# Designing a minibinder for a DUF7674 protein

The starting design is a 92-residue minibinder that rests its first, third and fourth helices against a mostly helical surface of a DUF7674 domain-containing protein from Chryseobacterium.

Target sequence: MNHTEAVAEIIKVIPETKEEFQESYKTKSPYMVINVFTRQIKKLIRDNDQKILLKSIRKMNQLYNKGDQALKNAIENIFIYSLDSFTFSSEPAYKKMIFDKMSLSLQNNYLHQVYKSGI

Starting design: SEEFFDRQLKKLEKLAKLAVKALKKSKKANKKNKRDVKRVVKKYKRLKSKRKKGKPMDAKEMDDLRDEASDTILKIPGFDPSLMLYLNGLSN

All structures and binding effects here are computed, so experiments might tell a different story.

The binder's helix 1 lies along target Tyr81, Asp84 and Phe88. Helix 3 offers aspartates to target Arg39 and Lys42, and helix 4 leans on target Tyr31 and Tyr81. Each trial mutates the best binder so far, called the parent.

## Trial 1

Problem: What does Arg66Phe/Met84Phe/Leu90Pro do?

Solution: It is predicted to boost binding and becomes the parent. In helix 3, Phe66 removes a positive charge near target Lys42 and gains packing against target Tyr81. In helix 4, Phe84 reaches beyond target Tyr31 to Asn77 and Ile78. Loop residue Pro90 makes no lasting contact. Less repulsion and fuller packing may both contribute.

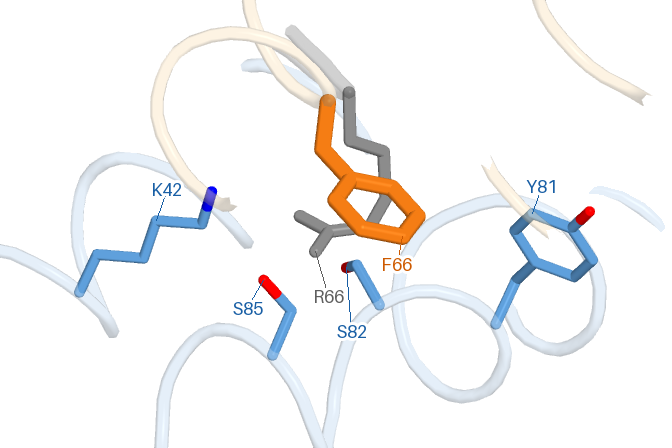
Arg66Phe (old side chain gray, new orange) with target Lys42, Tyr81, Ser82 and Ser85 in blue. Only one of the repeated predictions is pictured each time, with dashes for its possible hydrogen bonds; the text goes by what most predictions agree on, which may be fewer bonds.

## Trial 2

Problem: How does Phe66Met/Leu85Gln fare?

Solution: It ranks about level, and the parent stays. Met66 keeps target Tyr81 and Ser82 but loses Ser85. In helix 4, Gln85 only grazes target Asn73, where leucine packed, and Phe84 loses target Ile78. These contacts seem dispensable.

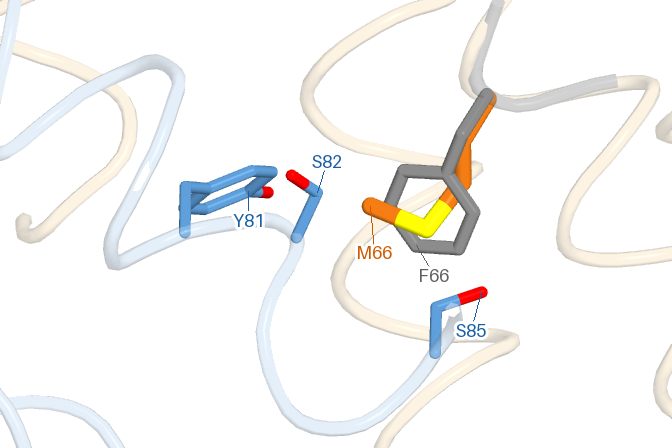
Phe66Met with target Tyr81, Ser82 and Ser85.

## Trial 3

Problem: What follows from Phe4Ile/Asp67Glu/Leu74Val?

Solution: Predicted binding is far weaker. In the parent, Phe4 meets target Asp84 and Phe88, Asp67 pairs with target Lys42, and Leu74 covers target Tyr31, Met32 and Asn35. The mutations preserve greasiness or charge, so shape may matter, but the variant has no reliable pose to inspect.

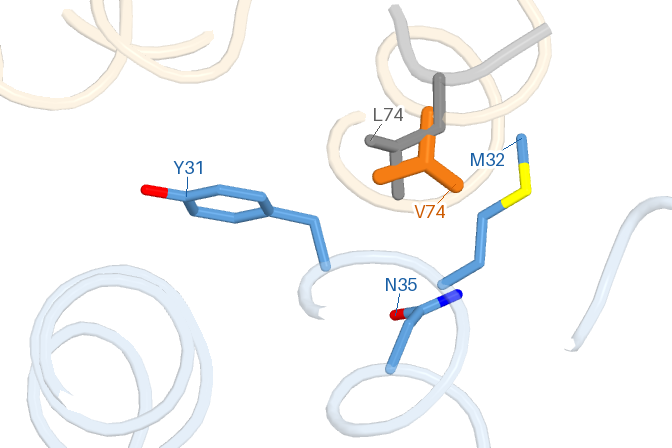
Leu74Val with target Tyr31, Met32 and Asn35.

## Trial 4

Problem: Does Lys10Arg change the ranking?

Solution: Hardly, and it is not kept. Neither positive side chain holds a lasting target contact from this helix 1 position.

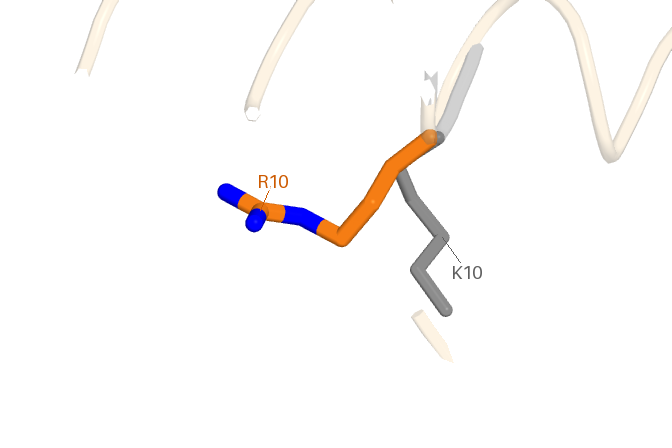
Lys10Arg, with no target residue near enough to draw.

## Trial 5

Problem: How does Gln8Asn/Asp63Tyr/Leu87Ser compare?

Solution: The calculation strongly disfavors it and cannot place it reliably. Gln8 only brushes the target, but Asp63 forms a salt bridge with target Lys42, and Leu87 rests on target Tyr81. Losing the charge, the hydrophobic packing or both could be responsible.

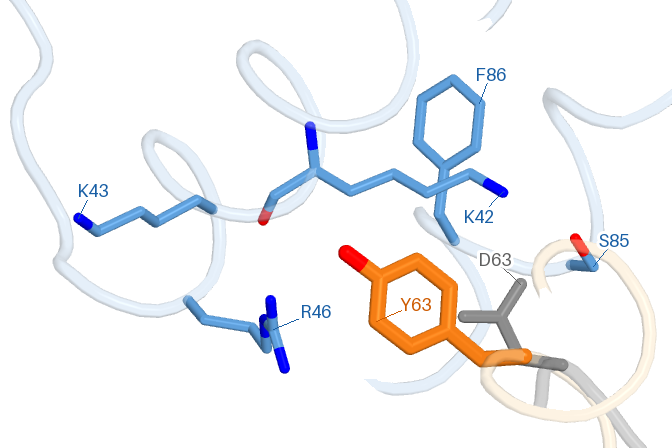
Asp63Tyr with target Lys42, Ser85, Phe86 and their neighbors.

## Trial 6

Problem: What happens with Lys11Ala/Leu15Ala/Asn88Asp?

Solution: It ranks far worse, and its placement is uncertain. The parent's Lys11 and Leu15, in helix 1, press against target Tyr81, while Asn88 in helix 4 hydrogen-bonds to target Asn77. The alanines probably leave the tyrosine less covered, though the new charge may also cost something.

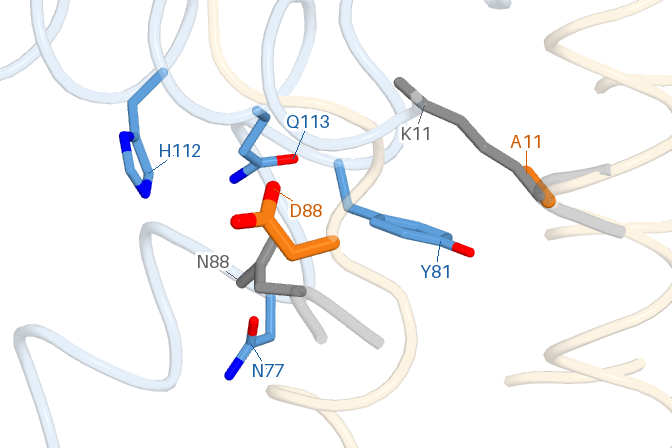
Asn88Asp and Lys11Ala laid onto the parent's pose, with target Asn77, Tyr81, His112 and Gln113.

## Trial 7

Problem: Where does Phe4Tyr/Asp63His/Pro81Ile rank?

Solution: It ranks worse than the parent. Tyr4 adds a hydrogen bond to the backbone of target Asp84, and Ile81 meets target Tyr31 as proline does. His63, however, loses the salt bridge to target Lys42 and the hydrogen bond to target Ser85, a plausible cause.

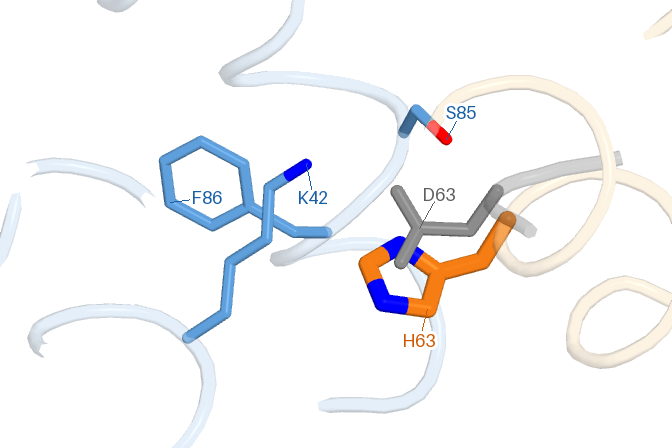
Asp63His with target Lys42, Ser85 and Phe86.

## Trial 8

Problem: What is the effect of Lys11Ile/Asp63Asn?

Solution: The pair is predicted to diminish binding greatly and yields no trustworthy pose. Asparagine has aspartate's size without its charge for target Lys42. Branched isoleucine may fit poorly where Lys11 packs and hydrogen-bonds with target Tyr81. Either could explain the drop.

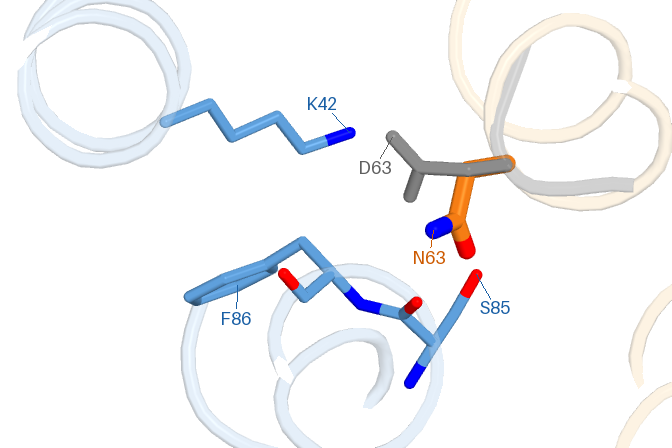
Asp63Asn laid onto the parent's pose, with target Lys42, Ser85 and Phe86.

## Trial 9

Problem: What does Phe5Tyr do?

Solution: Predicted binding is essentially unchanged, so the parent stays. Either ring reaches from helix 1 to target Phe88, and neighboring Phe4 gains contact with target Ser85 to no evident benefit.

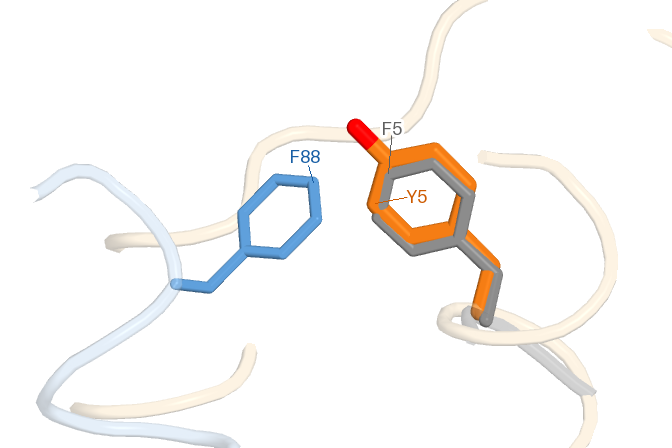
Phe5Tyr with target Phe88.

## Trial 10

Problem: How does Lys25Gln/Lys75Gly fare?

Solution: The calculation strongly favors it, making it the parent. Position 25 in helix 1 has no stable target contact before or after. In helix 3, Lys75 merely grazes target Tyr25 and Met32, and glycine gives that up. The contacts do not explain this gain.

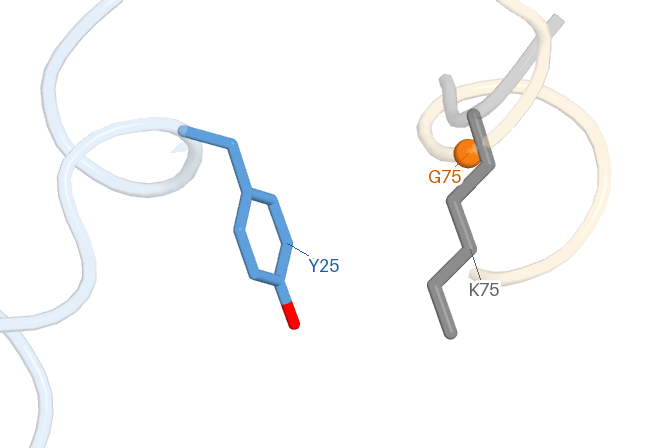
Lys75Gly with target Tyr25.

## Trial 11

Problem: What comes of Phe5Tyr/Lys10Arg/Ser91Asp?

Solution: The ranking barely moves, and the mutations are dropped. Tyr5 keeps target Phe88, Arg10 loses lysine's contact with target Ile119, and loop position 91 remains unengaged.

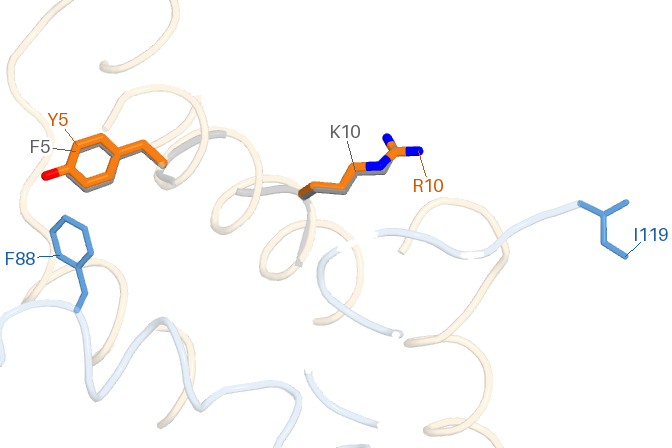
Phe5Tyr and Lys10Arg with target Phe88 and Ile119.

## Trial 12

Problem: How does Lys11Ile/Lys14Met/Phe66Gln compare?

Solution: Predicted binding is much weaker, with no dependable pose. Lys14 in helix 1 only skims the target, whereas Lys11 and Phe66 both lie against target Tyr81. Disturbing that cluster is a likely cause, though no mutation is isolated.

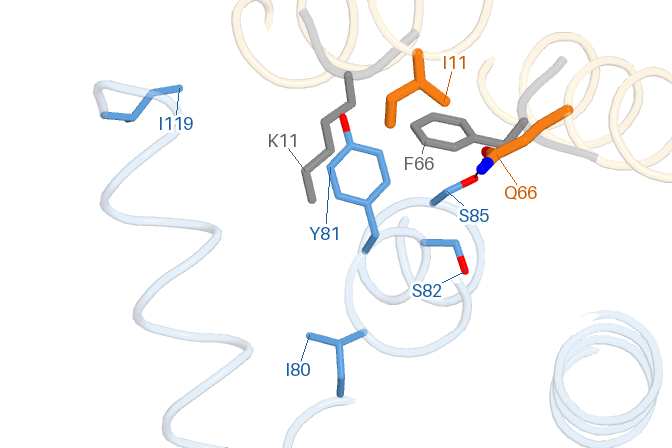
Lys11Ile and Phe66Gln with target Ile80, Tyr81, Ser82, Ser85 and Ile119.

## Trial 13

Problem: What does Lys10Arg alone do in this parent?

Solution: It ranks about the same and is not kept. Arginine trades packing against target Ile119 for a hydrogen bond to the backbone of target Ser117, apparently an even exchange.

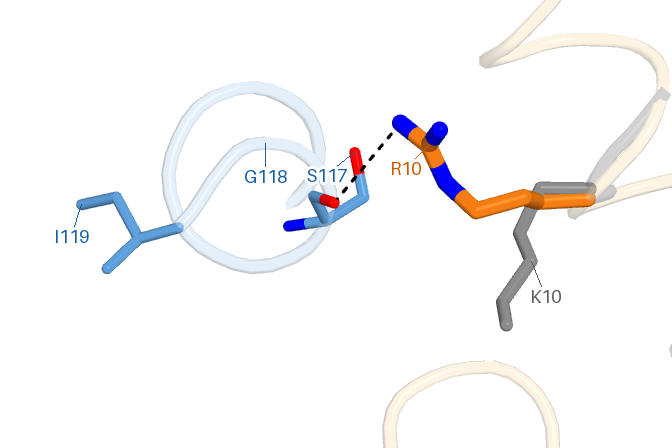
Lys10Arg with target Ser117, Gly118 and Ile119.

## Trial 14

Problem: What about Leu85Gln alone?

Solution: The calculation shows no real preference, so leucine stays. Both side chains rest against target Asn73, suggesting that this spot need not be hydrophobic.

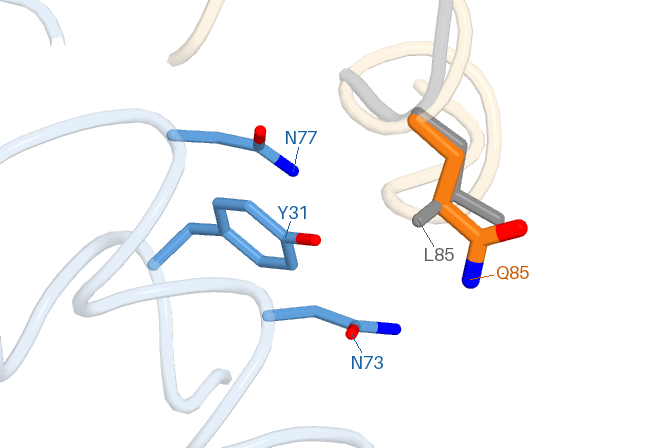
Leu85Gln with target Tyr31, Asn73 and Asn77.

## Trial 15

Problem: What follows from Pro77Ala/Phe84Tyr/Asn88Asp?

Solution: It is predicted to diminish binding. Loop position 77 is unengaged either way. Tyr84 keeps target Tyr31 but loses Asn77 and Ile78, while Asp88 gives up the hydrogen bond to target Asn77 and contact with target Gln113. These losses seem to outweigh gains elsewhere, such as binder Phe79 meeting target Lys28.

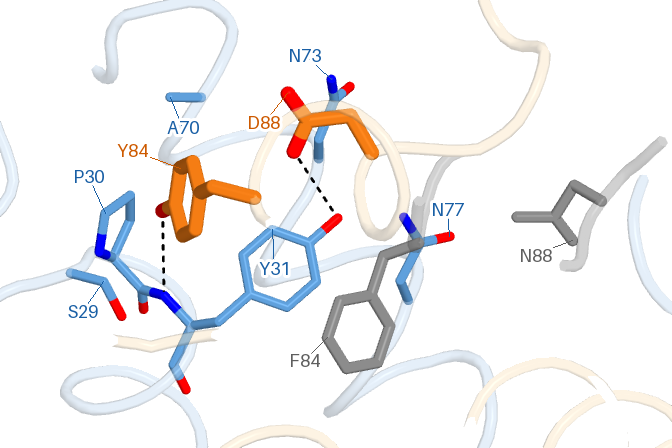
Asn88Asp and Phe84Tyr near target Tyr31, Asn73 and Asn77, with the parent laid onto the new pose.

## Trial 16

Problem: Where does Leu87Val rank?

Solution: It ranks far worse. Valine still touches target Tyr81 and adds target Asn77, while binder Asn88 loses target Gln113. These small shifts hardly explain the drop; perhaps the shorter, beta-branched side chain seats helix 4 less well.

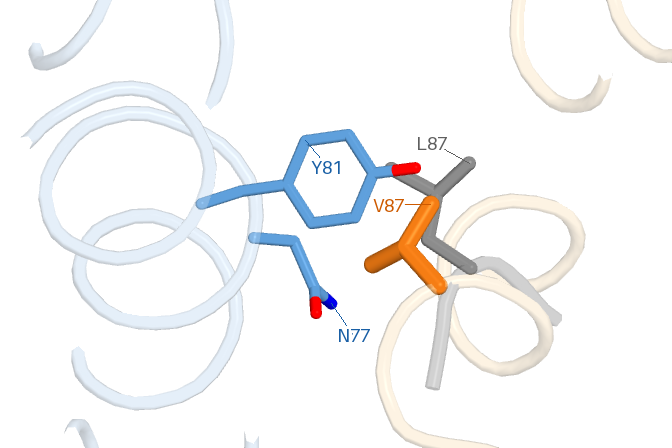
Leu87Val with target Asn77 and Tyr81.

## Trial 17

Problem: What is the effect of Asp63Leu?

Solution: It is strongly disfavored by the calculation. Leucine fits against target Lys42, Ser85 and Phe86 but cannot make aspartate's salt bridge or hydrogen bond. This single mutation suggests that packing cannot replace those polar interactions.

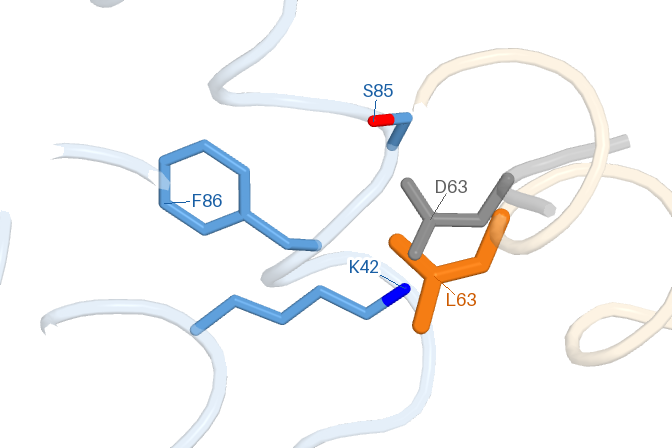
Asp63Leu with target Lys42, Ser85 and Phe86.

## Trial 18

Problem: How does Ser70Asn fare?

Solution: Predicted binding is stronger, and the mutation is kept. Serine in helix 3 grazes target Asn35, and asparagine also brushes target Ile78. It may fill a small gap, though such light contacts settle little.

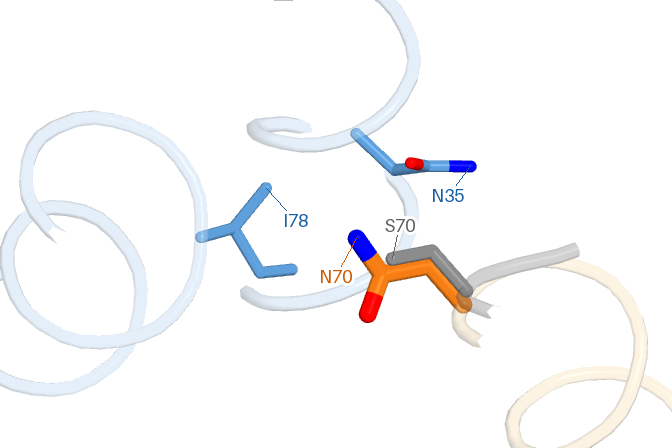
Ser70Asn with target Asn35 and Ile78.

## What the target wants

The best design comes from trial 18 and ranks far better than the start, with a confidently predicted interface. It carries Lys25Gln/Arg66Phe/Ser70Asn/Lys75Gly/Met84Phe/Leu90Pro.

Final design: SEEFFDRQLKKLEKLAKLAVKALKQSKKANKKNKRDVKRVVKKYKRLKSKRKKGKPMDAKEMDDLFDEANDTILGIPGFDPSLFLYLNGPSN

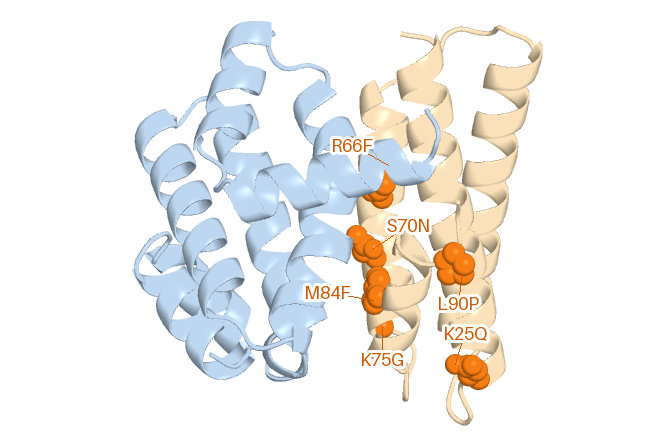
The final complex, with the target pale blue, the binder pale orange and side chains that differ from the start as orange spheres.

The predictions favor an acidic helix 3 facing target Arg39 and Lys42, supplied by binder Asp63, Asp67 and Asp71. The evidence is clearest for Asp63, since every variant replacing it ranks lower. Around target Tyr81, they favor long or hydrophobic side chains: binder Lys11, Leu15, Leu87, and phenylalanine or methionine at 66.

Binder Leu74 and Phe84 cover target Tyr31, the amide of binder Asn88 hydrogen-bonds to target Asn77, and binder Phe4 lays a ring against target Phe88, although support for these comes from combined mutations. The calculation also prefers asparagine at 70 and the Gln25/Gly75 pair, for unclear reasons, while binder positions 5, 10 and 85 tolerate the replacements tried.

The predictions argue against removing the charge at binder position 63, shortening Leu87 and, less certainly, replacing Lys11 or making position 88 acidic.